Our target is an HTH crp-type domain-containing protein from Enterobacteriaceae.

Here is its sequence: MNGLTIPFEHFQTNKIAGVNFTAVMKLVYFFLDANKNQDGVIHISQTDLADMVGVTRATIGKVINSLKEMGLLVKSEQVAGNDILNYKTLPIRQYGRGYSK

And here is the minibinder we start from: GKKFKIKDGEKYTKDVKDPNIESVIIRPAGKDDDGNALLAFVIKFKDGKDYDAFNVAISVDVSEKDVDKLSDDKVKKALKEAVKIAKEAKAAQ

This is the structural model for those sequences.
């Protein structure tokens, strides 16, 4: 199990895709990104994740859904159990060539 | 008020008409340096066994407070640009 590091540029990021990037979301995202397997897939119990972060399992569910809506998590097609997350993290990047000036 | 964005995103997903795009999420995302509203688009692709997603911000020519008053045509125009940028980013991977 790897520790996590939050780069300063992401620590100070308050919104992604119009969604508040909360402290719990940062902890969860960077922990999952640091602990993906060789295929880039995360297989971890939601209950274990909740215990490690110090929140309820229901809160982890809401965080996971928010990270998906922000384009930071996507499902993996690999098989997983009911309580087991089966996801890939995606980079925190924002594209924009259409800025109007 | 603000919960309509999820339903609006589903409407505009159908307008993309690209079989490789699974869904689009559209949200207001503040304003650019000139005070024009930003729309955030999360463009989700089906990529073989997994999905890939790209977050694209597009400025629209209204103030942030008026983003709810954007016409469908302006949103569709911004969406087409966001999809183009996302496809370019995906191809560059």

Every structure we discuss, and every gain, loss or tie, is a computational estimate rather than a measurement.

Our first candidate is E81S, and its predicted affinity for the target is maintained. Position 81 sits in the binder's second helix, where neither glutamate nor serine keeps a steady hold on the target. A few contacts come and go elsewhere, but the charge we remove has no regular partner, which may be why it isn't missed. The starting design remains the running best.

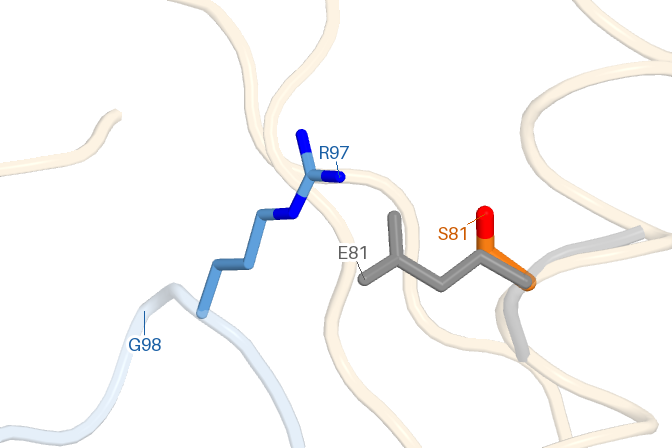
E81S near target R97 and G98, with the old side chain in gray, the new one in orange and the target's residues in blue. Only one of the repeated predictions is pictured each time, with dashes for its possible hydrogen bonds; some don't hold up in repeat predictions, and the text doesn't count them.

Next we put R27M in the binder, and the prediction is a far poorer binder than the running best. R27, on the first strand, lies against the target loop A17, G18 and V19 and makes a salt bridge with target E69. Methionine is also long and flexible, but it has no charge. This variant can't be placed reliably on the target, so we can only infer that the missing salt bridge is part of the trouble.

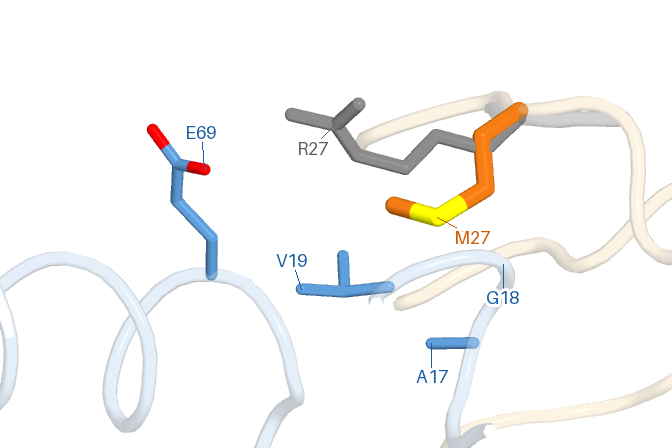
R27M laid onto the earlier design's pose, beside target A17, G18, V19 and E69.

Relative to the running best, A89G makes the modelled interaction neither stronger nor weaker. This alanine in the binder's second helix rests on target Y95, and glycine only grazes that ring. Elsewhere, binder D50 loses its polar links to the target while binder K49 and N55 gain hydrogen bonds. Perhaps those changes cancel out. We keep the alanine.

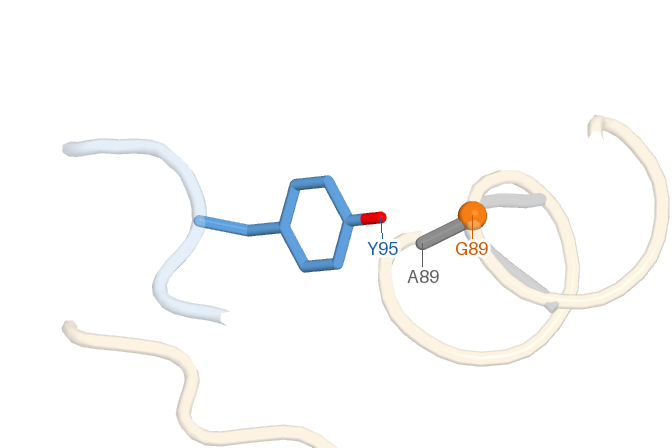
A89G beside target Y95, with the old binder laid onto the new pose.

The computed affinity of the N36T variant, set against the running best, comes out even. Threonine generally suits a strand, and this is the binder's second strand, but neither side chain engages the target steadily. Some contacts rearrange elsewhere to no net effect, and we leave the replacement behind.

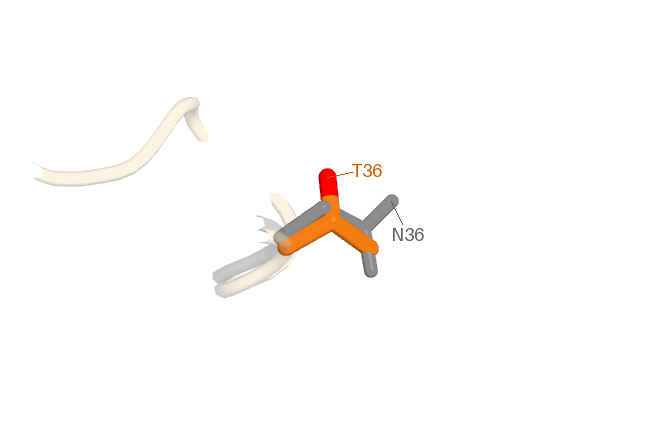
N36T with the old binder laid onto the new pose and no target residue near enough to draw.

What about I85E? In the prediction, it seems not to matter for binding. The isoleucine, in the binder's second helix, only brushes target Y95 and G96, and the glutamate does the same. So light a touch probably explains why a charge can stand in for a hydrophobic group here. The running best is unchanged.

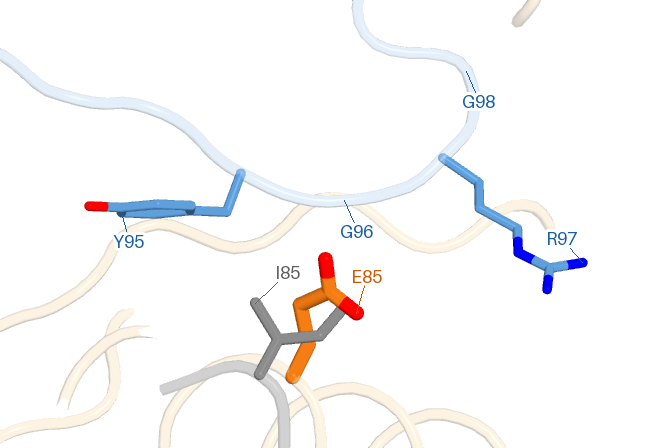
I85E alongside target Y95, G96, R97 and G98.

For R27Y, predicted binding to the target is lower. Tyrosine offers a ring and a hydroxyl, but it cannot reproduce the arginine's salt bridge to target E69, and it may be too rigid to follow the target's A17 loop. No dependable pose emerges to test that idea, and the arginine stays.

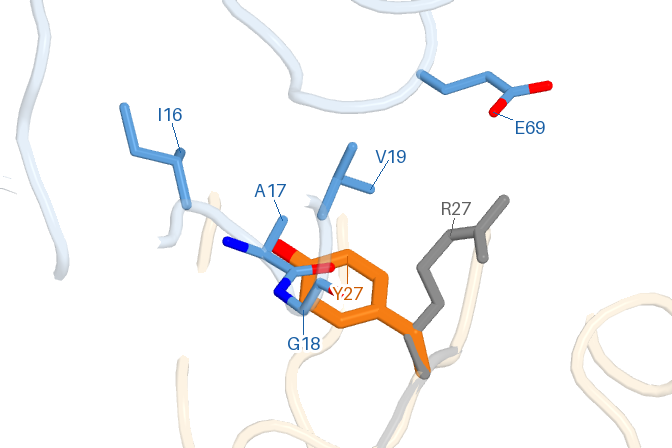
R27Y laid onto the earlier design's pose, with target I16 through V19 and E69.

With V42I, the expected affinity for the target decreases. V42, on the binder's second strand, sits against target M70. Isoleucine is just as branched and only one carbon larger, yet the variant finds no convincing position on the target. That suggests a snug site with little room to spare, and we keep the valine.

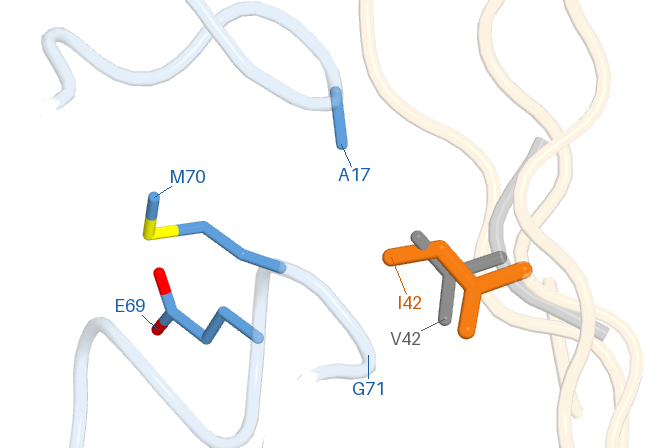
V42I among target A17, E69, M70 and G71.

Now take R27V, which is predicted to be a poorer binder than the running best. Valine is comfortable in a strand, but it is short and uncharged, whereas the arginine stretches along the target's A17 loop and pairs with target E69. The new pose is uncertain, so lost reach and charge are only a plausible reading. We set this candidate aside.

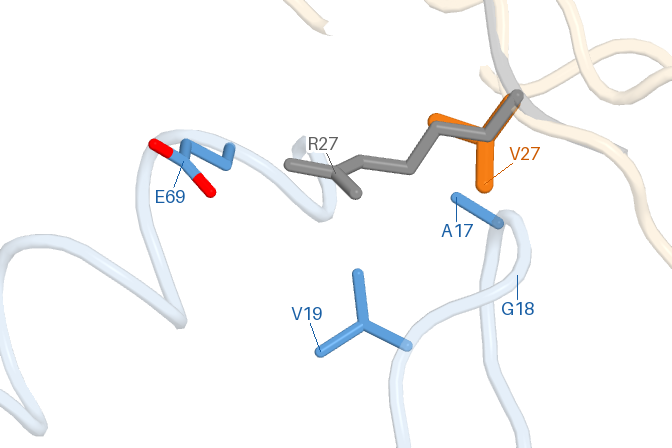
R27V laid onto the earlier design's pose, near target A17, G18, V19 and E69.

Relative to the running best, Y51E makes the computed interaction much weaker. Y51, on the binder's third strand, leans on target V74. Glutamate would bring a charge to that nonpolar side chain in place of a broad ring, likely a poor trade, although we have no trustworthy pose in which to see it. The tyrosine stays.

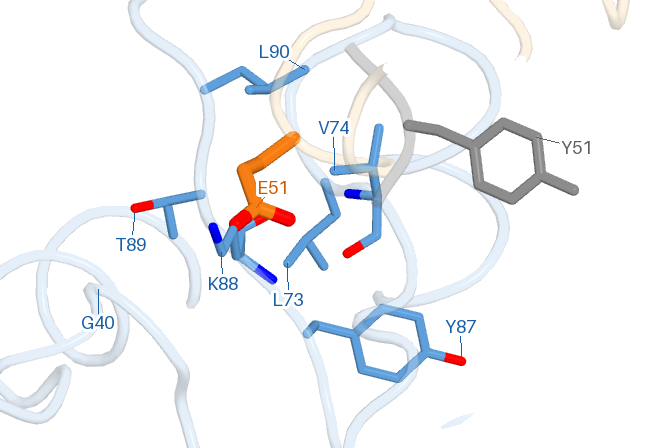
Y51E laid onto the earlier design's pose, with target residues including L73, V74, K88 and L90.

The predicted affinity of V42N comes out far behind that of the running best. Asparagine is close to valine in size, but its amide needs hydrogen bonds, which the greasy side chain of target M70 is ill equipped to supply. The complex is again poorly defined. Together with V42I, this hints that both shape and nonpolar character count, and valine keeps its place.

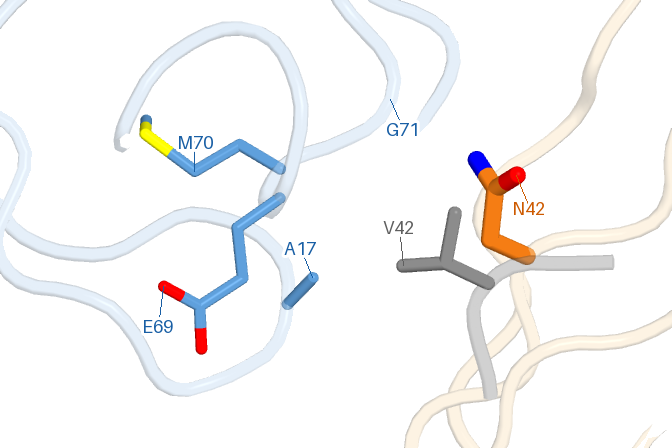
V42N with target A17, E69, M70 and G71.

Our next candidate, F54Y, seems to help binding in the model. On the binder's third strand, phenylalanine lies against target Y95. Tyrosine keeps that contact and also meets target R93, and its hydroxyl plausibly suits so polar a neighbor.

There are wider changes too. Binder R27 gains a hydrogen bond to the backbone of target A17, and binder Y51 and A53 reach target L90 and G71 respectively, while binder D50 gives up its hydrogen bonds and salt bridge. The benefit may therefore be spread across the interface. We carry F54Y forward as the new running best.

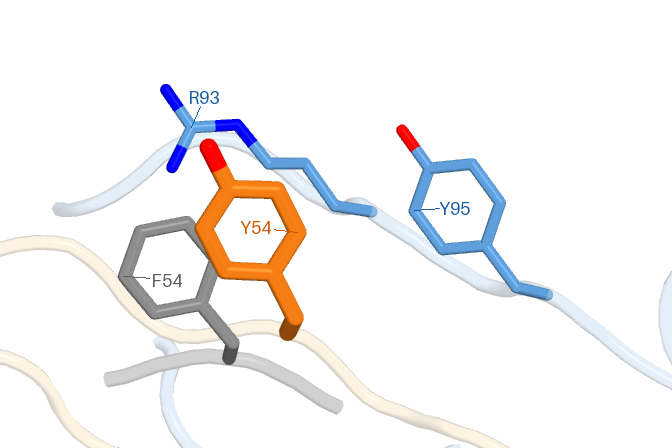
F54Y beside target R93 and Y95.

For A57Y, added on top of that, computed binding is higher. The alanine, also on the binder's third strand, touches target Y99 and pairs backbone to backbone with target Y95 and R97. Tyrosine keeps the Y95 pairing, though not the one with R97, and settles against target A17, Q94 and Y99, with hydrogen bonds to Q94 and the backbone of A17. Binder L38 also picks up target G98.

The larger side chain appears to fill available space and tie two target loops together. The running best now carries F54Y/A57Y.

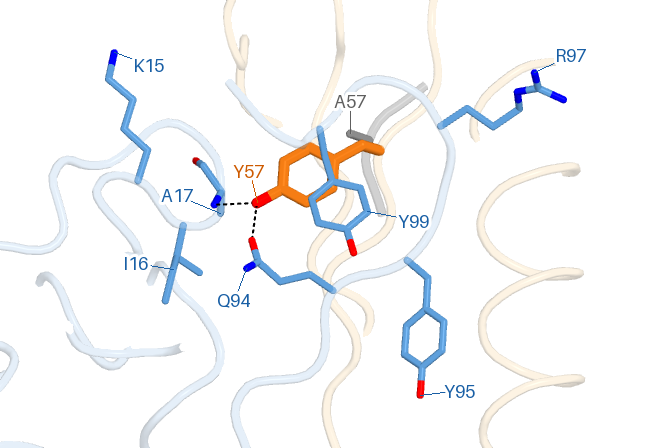
A57Y among target residues including A17, Q94, Y95, R97 and Y99.

The V42H variant's predicted affinity falls sharply. Where the binder's valine meets target M70, histidine would insert a ring that is both bigger and more polar. No reliable pose results, but the outcome fits our picture of a tight, nonpolar site. We don't take it forward.

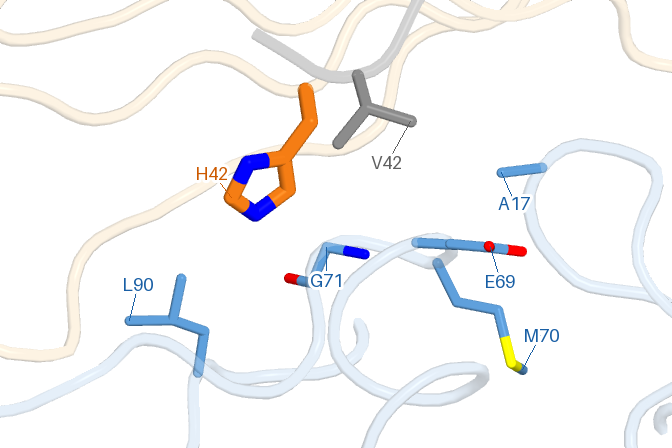
V42H surrounded by target A17, E69, M70, G71 and L90.

Put R27E in the binder, and we expect it to bind far more poorly than the running best. By now the arginine touches target A17 and V19, hydrogen bonds to the A17 backbone and pairs with target E69. Glutamate reverses the charge and would presumably repel E69, though its placement is unresolved. Like methionine, tyrosine and valine, it lacks the positive charge, and we keep the arginine.

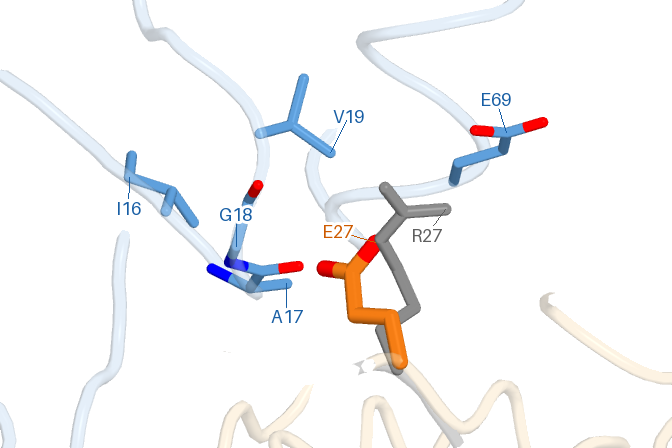
R27E laid onto the earlier design's pose, near target I16 through V19 and E69.

Relative to the running best, A89L makes the predicted interaction much weaker. Leucine still reaches target Y95 from the second helix, as alanine does, but the binder shifts on the target and its L38 loses touch with target G98. Remember that glycine is tolerated here in the starting design. It looks as though this position can shrink, while extra bulk pushes the partners out of alignment. Alanine stays.

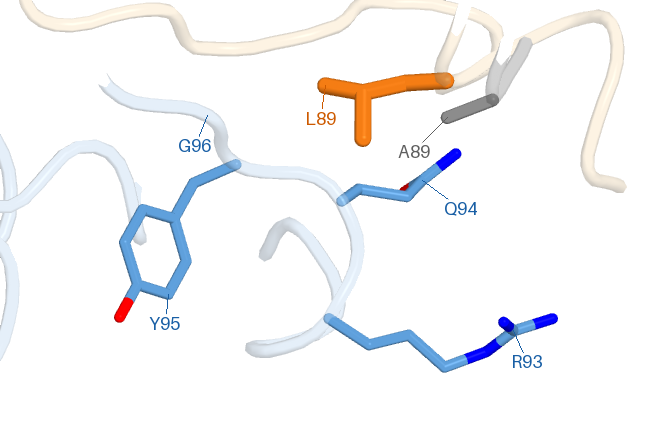
A89L beside target R93, Q94, Y95 and G96.

The modelled affinity of D52T, set against the running best, comes out even. The aspartate on the binder's third strand forms a salt bridge with target R93, and threonine simply rests against that arginine. The new contact may make up for the old one, or this salt bridge may be worth little. With nothing gained, we keep the aspartate.

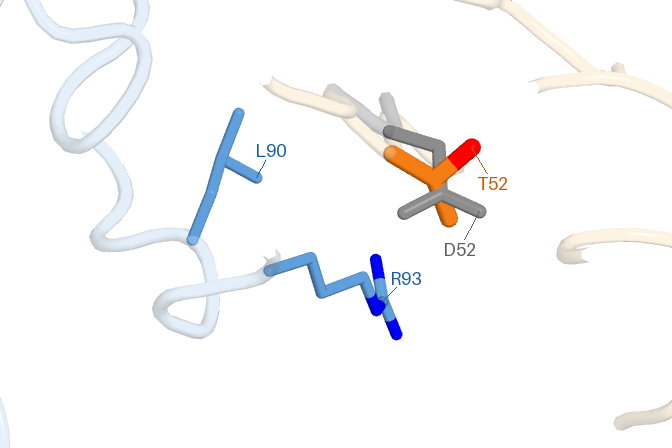
D52T near target L90 and R93.

Then comes S59P, which the prediction suggests helps binding. Serine, further along the binder's third strand, hardly reaches target R97, whereas the proline ring sits against it. Binder L38 also gains contact with target Y99, and binder E81, idle in the starting design, now forms a salt bridge with target R97.

Proline often disrupts strands, but here its nonpolar ring and restricted backbone may help seat the target's loop. We adopt it, so the running best is F54Y/A57Y/S59P.

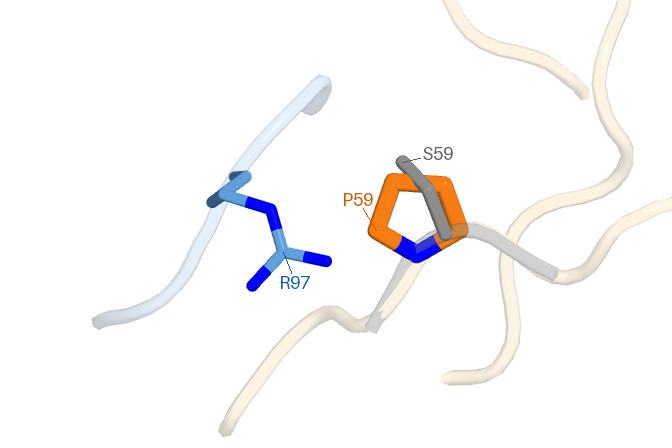
S59P next to target R97.

For P59D, expected binding to the target is lower. You might imagine an aspartate pairing with target R97, but it makes no lasting contact at all. The proline's packing is gone, and binder K44 also comes away from target V74. An opposite charge nearby doesn't guarantee a salt bridge, and the proline stays.

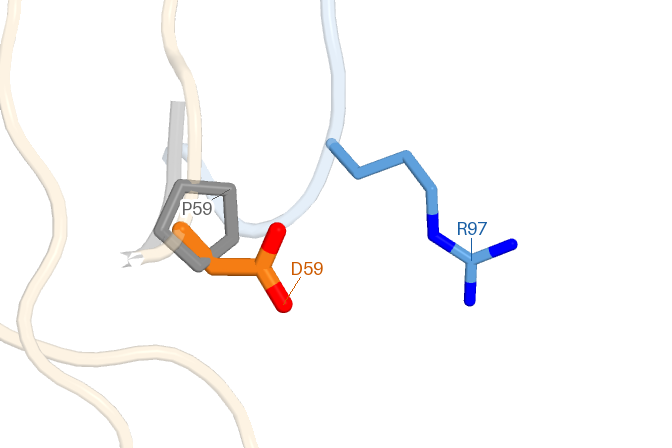
P59D next to target R97.

With N55E, the computed affinity for the target drops steeply. N55, in the middle of the binder's third strand, hydrogen bonds to the backbone of target M70, touches target Q94 and pairs its own backbone with target R93 and Y95. Glutamate preserves the pairing and the Q94 contact, and even reaches target I16. But the bond to M70 disappears, as does binder K44's contact with target V74.

An amide can donate a hydrogen bond and a carboxylate cannot, so we may be burying a charge without a partner. We keep the asparagine.

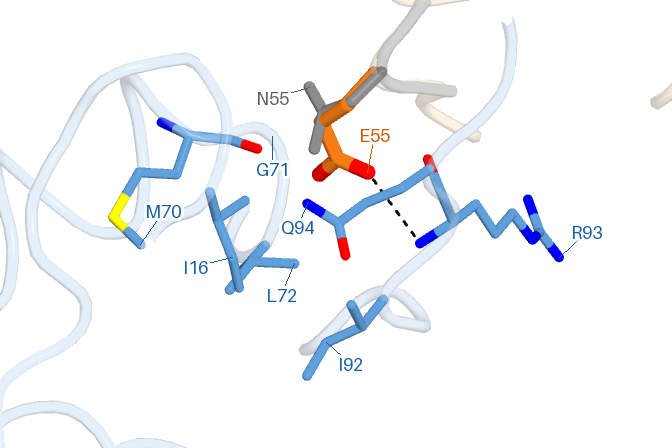
N55E among target residues including I16, M70, R93 and Q94.

That leaves F54Y/A57Y/S59P as our best design overall. It is predicted to bind far better than the starting design, and its interface is modelled with confidence.

Here is its sequence: GKKFKIKDGEKYTKDVKDPNIESVIIRPAGKDDDGNALLAFVIKFKDGKDYDAYNVYIPVDVSEKDVDKLSDDKVKKALKEAVKIAKEAKAAQ

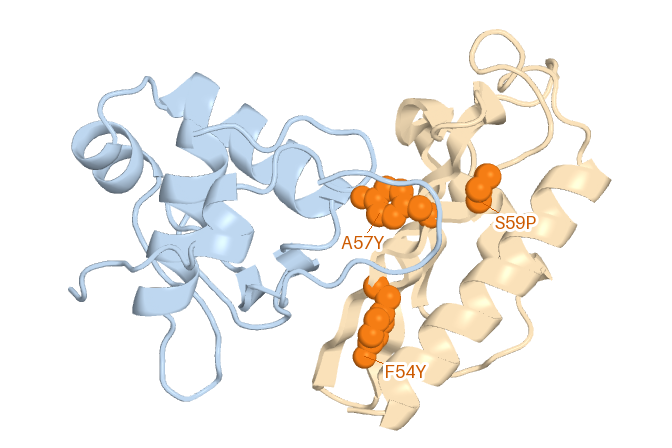
The whole final complex, with the target in pale blue, the binder in pale orange and the side chains changed by F54Y/A57Y/S59P as orange spheres.

So what does this target want from a binder? The predictions favor a strand that pairs backbone to backbone with target R93, Y95 and R97, and all our gains come from replacements on that strand. They favor tyrosine at binder position 54, which in the final model both lies against and hydrogen bonds to target R93. They favor another tyrosine at 57, spanning the target's A17 and Q94 loops, and proline at 59 against target R97.

Around those, the predictions favor keeping the binder's aromatic Y51 over target V74 and L90, its neutral amide N55 at the backbone of target M70, and its long, positive R27 by target A17 and E69. Valine remains the choice at binder position 42, since every alternative tried does worse, even though it is not among the final model's steady contacts. Binder position 89 is best left small beside target Y95.

Binder positions 36, 52, 81 and 85 each tolerate the one replacement tried, though the result at 81 predates its salt bridge with target R97. What the predictions tell us to avoid in the binder is losing the positive charge at 27, adding bulk or polarity at 42, adding bulk at 89, and placing an acidic side chain at 27, 51, 55 or 59.